Substitutions in a nanobody designed against the transcriptional regulator BetI

The starting design is a nanobody (VHH) that sits against the HTH-type transcriptional regulator BetI, using both its CDR loops and one face of its framework. The structures and binding effects described here are all evaluated in silico, and none is measured. Residues are numbered sequentially along each chain, with no antibody numbering scheme.

Target sequence: MTRSIRDPSARQRIITAGARAVAAHGVHAASVRVIAAEAGVSTGFITHYFTDKDELMEAVLEATNRQAAARVLRAARRDGTALERLGRAVDVMLPTDPLRRQEWQVWVAAWGEASKGDRLSDGYRAGWTGLRDIFAGLLAEAQRAGELDPAVDIEHRADRLVTLLAGIGLLAGVERPGRVRSAAERMLAEELAWLGELQPAR

Starting nanobody sequence: QVQLQESGGGLVQPGGSLRLSCAASGSDFRKYAMGWYRQPPGKQREWVATITRRGITTYADSVKGRFAISRDNAKNTVYLQMNDLKPEDTAVYYCNANRGIKSSWGQGTQVTVSS

On the framework side, binder Q44 hydrogen-bonds to the backbone of target R77, and binder R45 forms a salt bridge with target D79. Binder Y37 and W105 rest on target T81, with W105 also reaching target G80 and E84. In CDR3, I101 lies against target L83, G87 and L192, S103 hydrogen-bonds to target E84, and R99 pairs with target E197. Framework W47 and CDR2 residues T50 and T58 cover target R144 to G146, while the rest of CDR2 follows the target's C-terminal tail. Each trial modifies the best design so far, called the parent sequence, and is compared with it.

In trial 1, K31→Y in CDR1 is predicted to diminish binding sharply. The lysine only grazes target Q199, and with tyrosine the nanobody can no longer be placed reliably on the target. The substitution trades a flexible positive side chain for an aromatic ring, but so faint an original contact does not explain the size of the loss.

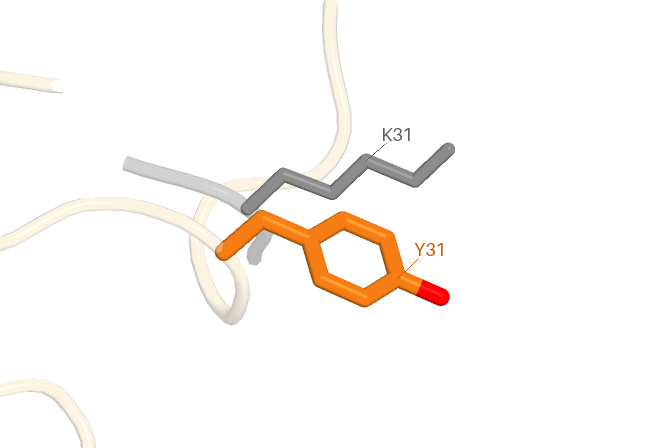
The K31→Y site has no target residue near enough to draw; in all close-ups the old side chain is gray, the new one orange and target residues blue. Each close-up shows one of several predicted models, with close polar atoms joined by dashes; only those that persist from model to model count as bonds in the text.

Trial 2 makes N98→K in CDR3, which is predicted to be very harmful. The asparagine hydrogen-bonds to target T81, whereas the lysine variant has no dependable binding geometry. A long, charged side chain may be hard to accommodate where the base of the loop approaches the target.

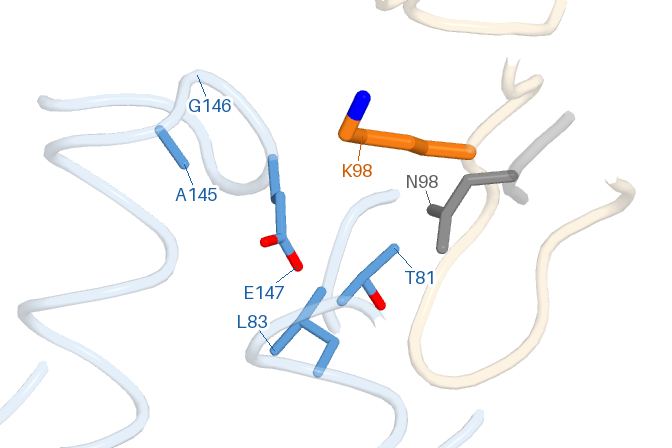
N98→K is shown with target T81, L83 and A145 to E147.

In trial 3, T52→N in CDR2 outperforms the starting design in silico by a wide margin. The threonine lies against target P200, while the asparagine just brushes target G146. The larger changes are around it: binder R53 leaves target Q199 to hydrogen-bond with the backbone of target G196 and rest on E197, binder T50 gains contact with target G146, and binder I56 releases target R202. Since the asparagine touches so little, the benefit probably comes from a reseating of CDR2. T52→N enters the parent sequence.

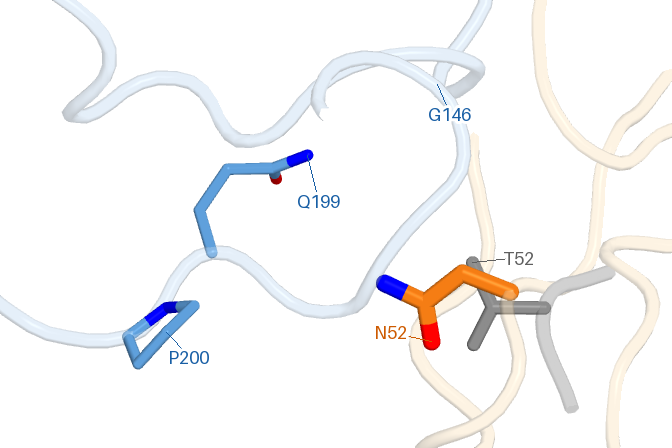
T52→N is shown with target G146, Q199 and P200.

R53→W, the CDR2 substitution of trial 4, is predicted to be harmless, with no clear gain either. The arginine hydrogen-bonds to the backbone of target G196 and E197 and lies against E197 and L198. Tryptophan keeps only the L198 contact, and the salt bridge from binder R99 to target E197 also disappears. Nonpolar contact between the ring and the leucine may offset the lost polar interactions. The parent sequence keeps R53.

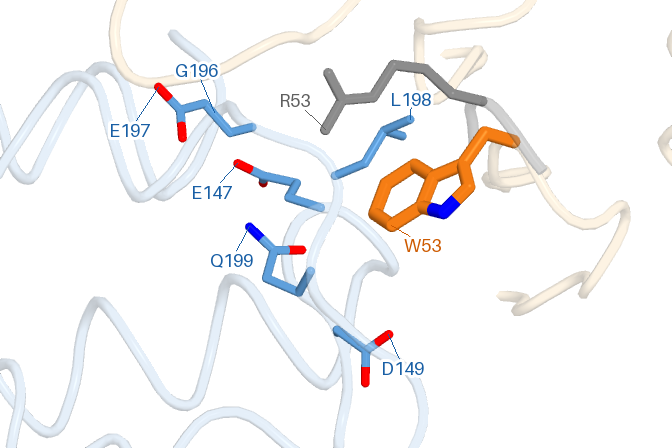
R53→W is shown with target E147, D149 and G196 to Q199.

Trial 5 changes the next CDR2 residue, R54→F, and the variant badly underperforms in silico. In the parent sequence this arginine forms a salt bridge with target D149 and leans on target L198; with phenylalanine, no credible arrangement of the complex emerges. A ring could in principle cover the leucine, but it offers neither charge nor hydrogen bonds to this acidic neighbourhood.

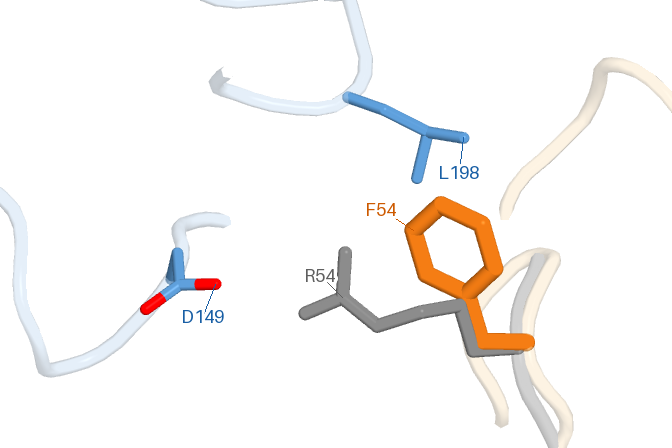
R54→F, laid onto the earlier design's pose, is shown with target D149 and L198.

Trial 6 combines I101→Y and S103→I in CDR3, and the pair is predicted to diminish binding greatly. The isoleucine at 101 fits against target L83, G87 and L192, and the serine hydrogen-bonds to target E84. The variant's position on the target is uncertain. Tyrosine may be too large for the hydrophobic patch, and isoleucine at 103 has no hydroxyl for the glutamate, but this trial cannot separate the two effects.

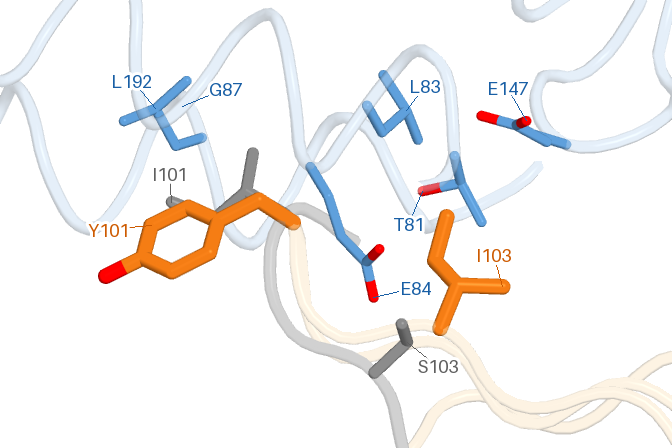
I101→Y and S103→I are shown with target T81, L83, E84, G87, E147 and L192.

In trial 7, T58→R in CDR2 is predicted to be strongly harmful. The threonine lightly touches target R144, A145 and G146. Arginine presses more closely on A145 and G146 and hydrogen-bonds to the backbone of target R202, but the salt bridge between binder R54 and target D149 is lost. The long side chain may disturb the seating of CDR2, or bring unwelcome positive charge near the target's arginines.

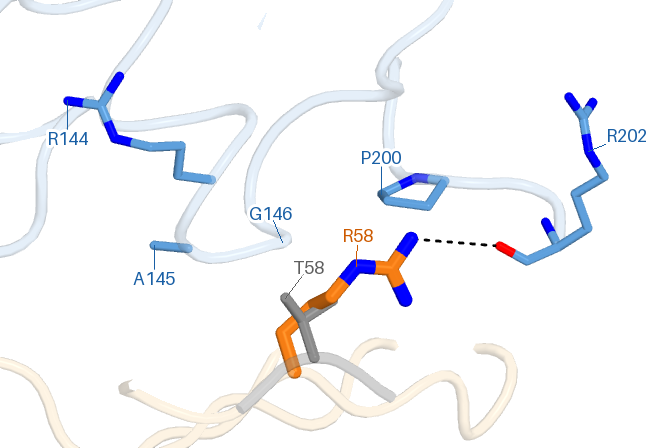
T58→R is shown with target R144 to G146, P200 and R202.

At the same position, T58→V in trial 8 is predicted to boost binding. Valine has nearly the shape of threonine, with a methyl in place of the hydroxyl, and it too makes only light contact, with target R144 and G146. Elsewhere, the backbones of binder R45 and S103 gain hydrogen bonds to target D79 and E84, respectively. A compact nonpolar group may suit a spot where the hydroxyl had no partner on the target. T58→V is carried forward.

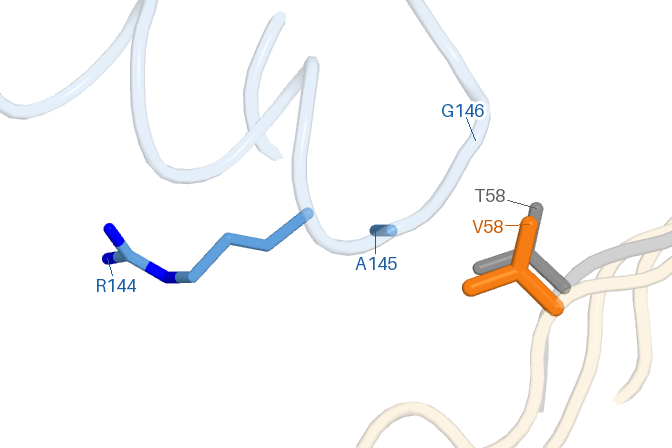
T58→V is shown with target R144, A145 and G146.

Trial 9 introduces K31→R in CDR1, which leaves predicted binding essentially unchanged. Neither side chain keeps a consistent contact with the target, and the backbone hydrogen bonds of binder R45 and S103 lapse without evident cost. Unlike tyrosine, arginine preserves the charge and flexibility of lysine, which may be why it is tolerated. K31 stays in the parent sequence.

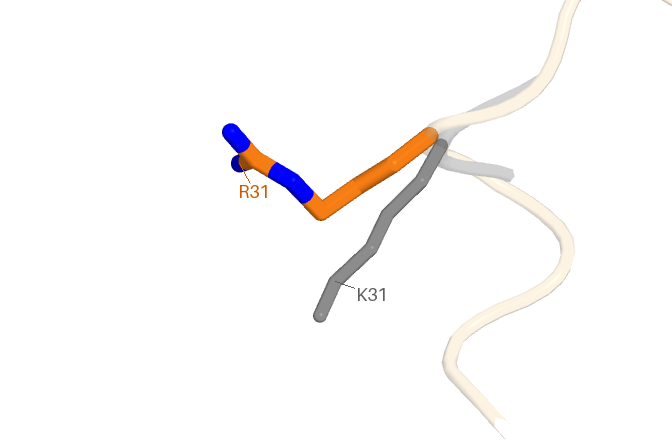
The K31→R site is shown, with no target residue close enough to appear.

With R54→Y in CDR2 and I101→V in CDR3, the variant of trial 10 underperforms severely in silico. The tyrosine gives up the arginine's salt bridge to target D149, its contact with L198 and its hydrogen bond to the Q199 backbone, and lies along target Q199 to A201 instead. Binder K31 and N52 pick up contacts with this tail, while binder R53 loses its hydrogen bonds to target G196 and E197, and the backbone of binder R45 loses its bond to target D79. Valine at 101 still meets target L83, G87 and L192. The rearrangement around CDR2 makes the tyrosine the likelier cause, although the shorter valine may contribute.

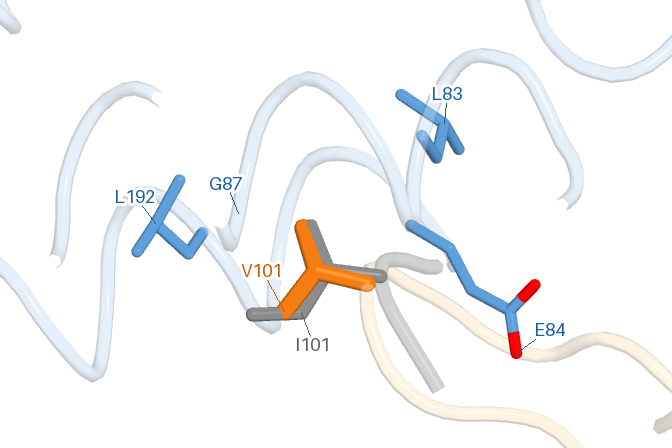
I101→V is shown with target L83, E84, G87 and L192.

Trial 11 pairs N96→D with I101→V, both in CDR3, and is predicted to be highly harmful. In the parent sequence the asparagine skims target T81 and the isoleucine covers target L83, G87 and L192; the variant yields no trustworthy placement. Aspartate adds negative charge facing a region that includes target D79 and E84, and valine offers less hydrophobic surface. Either could be responsible, as neither is tested alone.

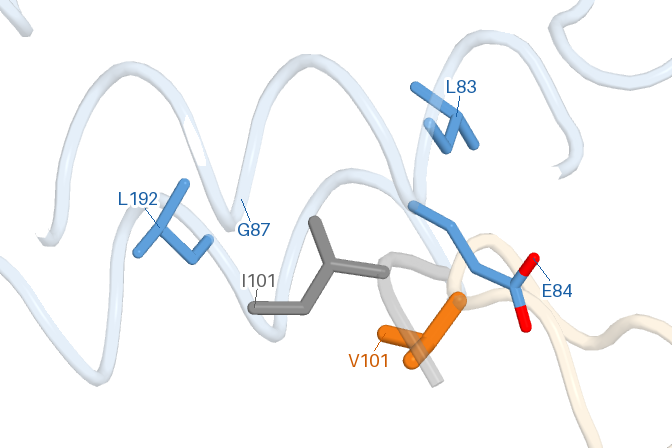
I101→V, laid onto the earlier design's pose, is shown with target L83, E84, G87 and L192.

In trial 12, N52→S and R54→Y together are predicted to diminish binding steeply. These CDR2 substitutions remove the asparagine next to target G146 and the arginine that engages target D149, L198 and Q199, and the complex is left poorly defined. The result fits the earlier losses on replacing R54 with an aromatic residue, so it says little about serine at 52.

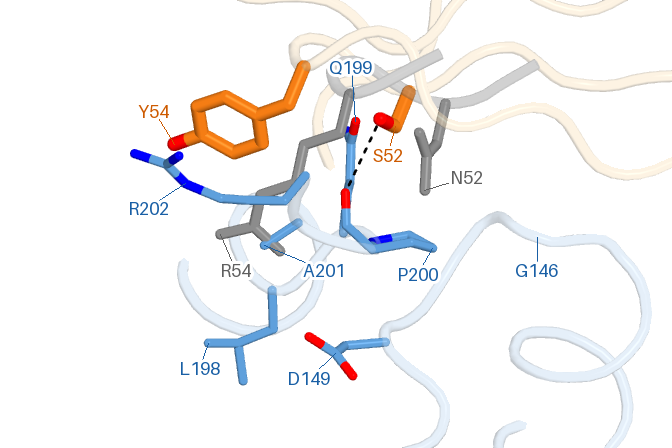
R54→Y and N52→S are shown with target G146, D149 and L198 to R202.

Trial 13 makes S103→A in CDR3, for a large predicted loss of binding. Serine hydrogen-bonds to target E84 through both its side chain and its backbone. Alanine still touches the glutamate but does not hydrogen-bond to it, and no other contact changes. Because the backbone bond lapses harmlessly in trial 9, the hydroxyl, a good donor to a carboxylate, appears to be the important feature.

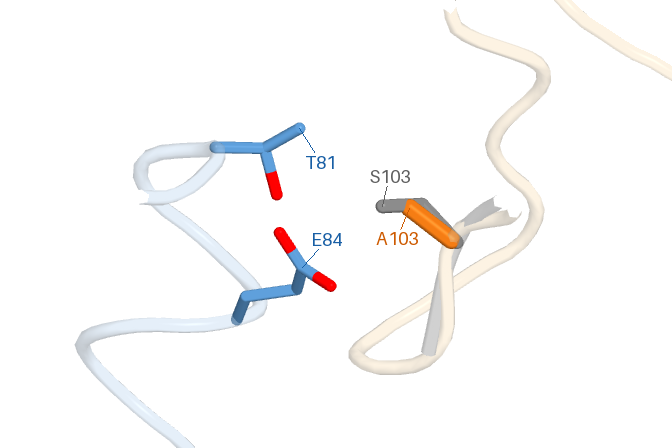
S103→A is shown with target T81 and E84.

The combination in trial 14, A33→V in CDR1 and N98→A in CDR3, is predicted to be helpful. Valine extends the alanine's light contact with target G146 to include E147. The asparagine at 98, which in this parent sequence only brushes target T81, L83 and E147, becomes an alanine with no persistent contact. Binder V58 settles onto target A145, while the backbone hydrogen bonds of binder R45 and S103 are lost. Adding bulk at one position and removing it at the other may improve the fit over this target loop, but neither substitution can be credited alone. Both join the parent sequence.

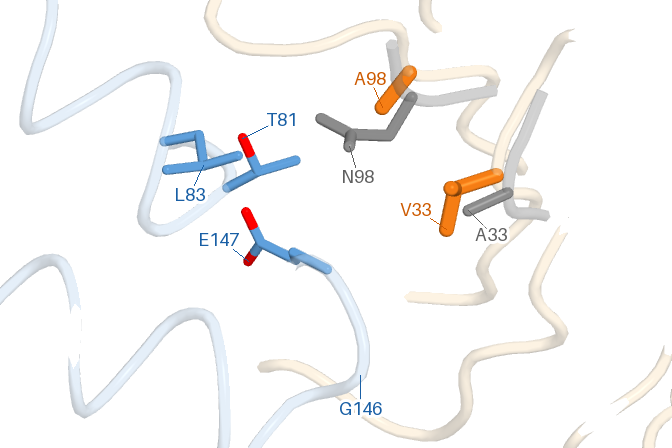
N98→A and A33→V are shown with target T81, L83, G146 and E147.

In trial 15, T50→W in CDR2 underperforms heavily in silico. The threonine hydrogen-bonds to the backbone of target A145 and sits against G146, and the tryptophan variant finds no convincing position. Such a close approach to the target's main chain probably leaves no room for an indole ring, and the bonding hydroxyl is removed as well.

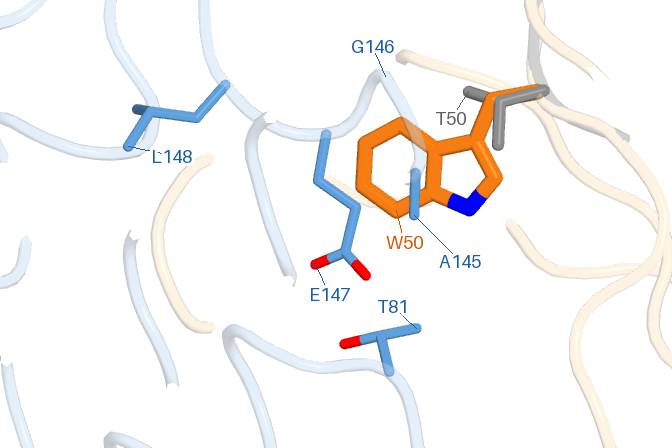
T50→W, laid onto the earlier design's pose, is shown with target T81 and A145 to L148.

R54→I, in trial 16, is predicted to be very harmful. In the current parent sequence this CDR2 arginine contacts only target L198, which isoleucine might seem to suit, yet the variant cannot be positioned with confidence. The salt bridge to target D149 is already absent, so its loss cannot be the explanation. The arginine's reach, or its general attraction to an acidic surface, may matter instead.

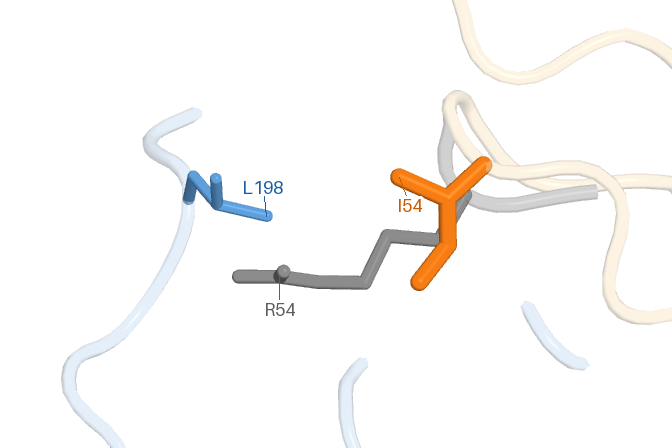
R54→I, laid onto the earlier design's pose, is shown with target L198.

Trial 17 makes N52→H in CDR2, which is predicted to diminish binding considerably. Histidine keeps the asparagine's faint contact with target G146 and also grazes L198. Binder R99 regains its salt bridge with target E197, but binder Q44 loses its hydrogen bond to target R77 and binder V58 lifts off target A145. The ring may shift the whole nanobody slightly, consistent with position 52 acting through the seating of CDR2.

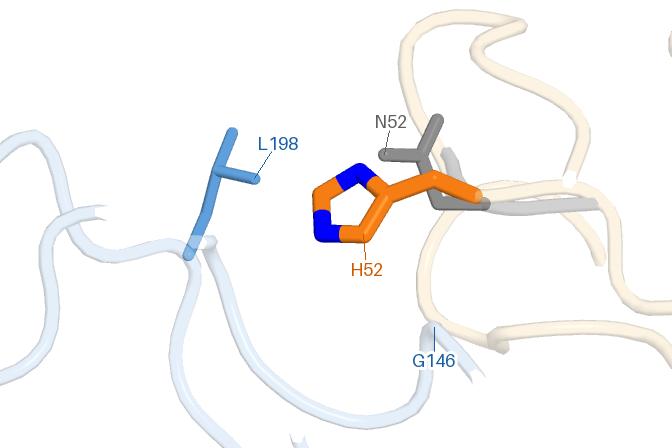
N52→H is shown with target G146 and L198.

The best design overall is that of trial 14, which carries A33→V, T52→N, T58→V and N98→A. It far outperforms the starting design in silico, and its interface is modelled with confidence.

Final nanobody sequence: QVQLQESGGGLVQPGGSLRLSCAASGSDFRKYVMGWYRQPPGKQREWVATINRRGITVYADSVKGRFAISRDNAKNTVYLQMNDLKPEDTAVYYCNAARGIKSSWGQGTQVTVSS

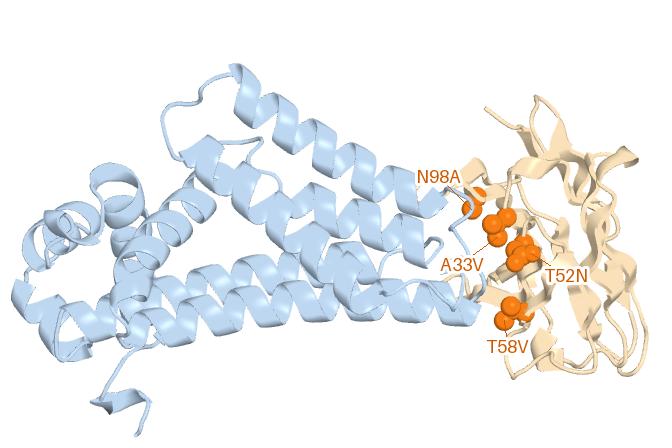
The whole final complex is shown with the target pale blue, the binder pale orange and the side chains that differ from the start as orange spheres.

The predictions favor a binder that spans three areas of BetI. Around target R77 to G87, they favor a hydroxyl at binder 103 for target E84, with alanine there predicted to be costly. Binder I101 supplies an aliphatic side chain for target L83, G87 and L192; its replacements all accompany large losses, though never in isolation. Framework Y37, Q44, R45 and W105 add aromatic, hydrogen-bonding and charged contacts, but are not varied here.

Over target A145 and G146, next to binder W47, the predictions favor compact side chains: threonine at 50 to bond to the target backbone, asparagine at 52, valine at 58, and valine at 33 together with alanine at 98. Larger residues are disfavored, namely tryptophan at 50, histidine at 52, arginine at 58 and lysine at 98.

Along target G196 to L198, the predictions favor keeping arginine at binder 54 over any aromatic or aliphatic replacement tried, whereas position 53 accepts arginine or tryptophan. At the periphery, position 31 accepts lysine or arginine, and tyrosine is disfavored. Overall, the modelled gains come from modest changes at lightly contacting positions that leave the main anchors in place.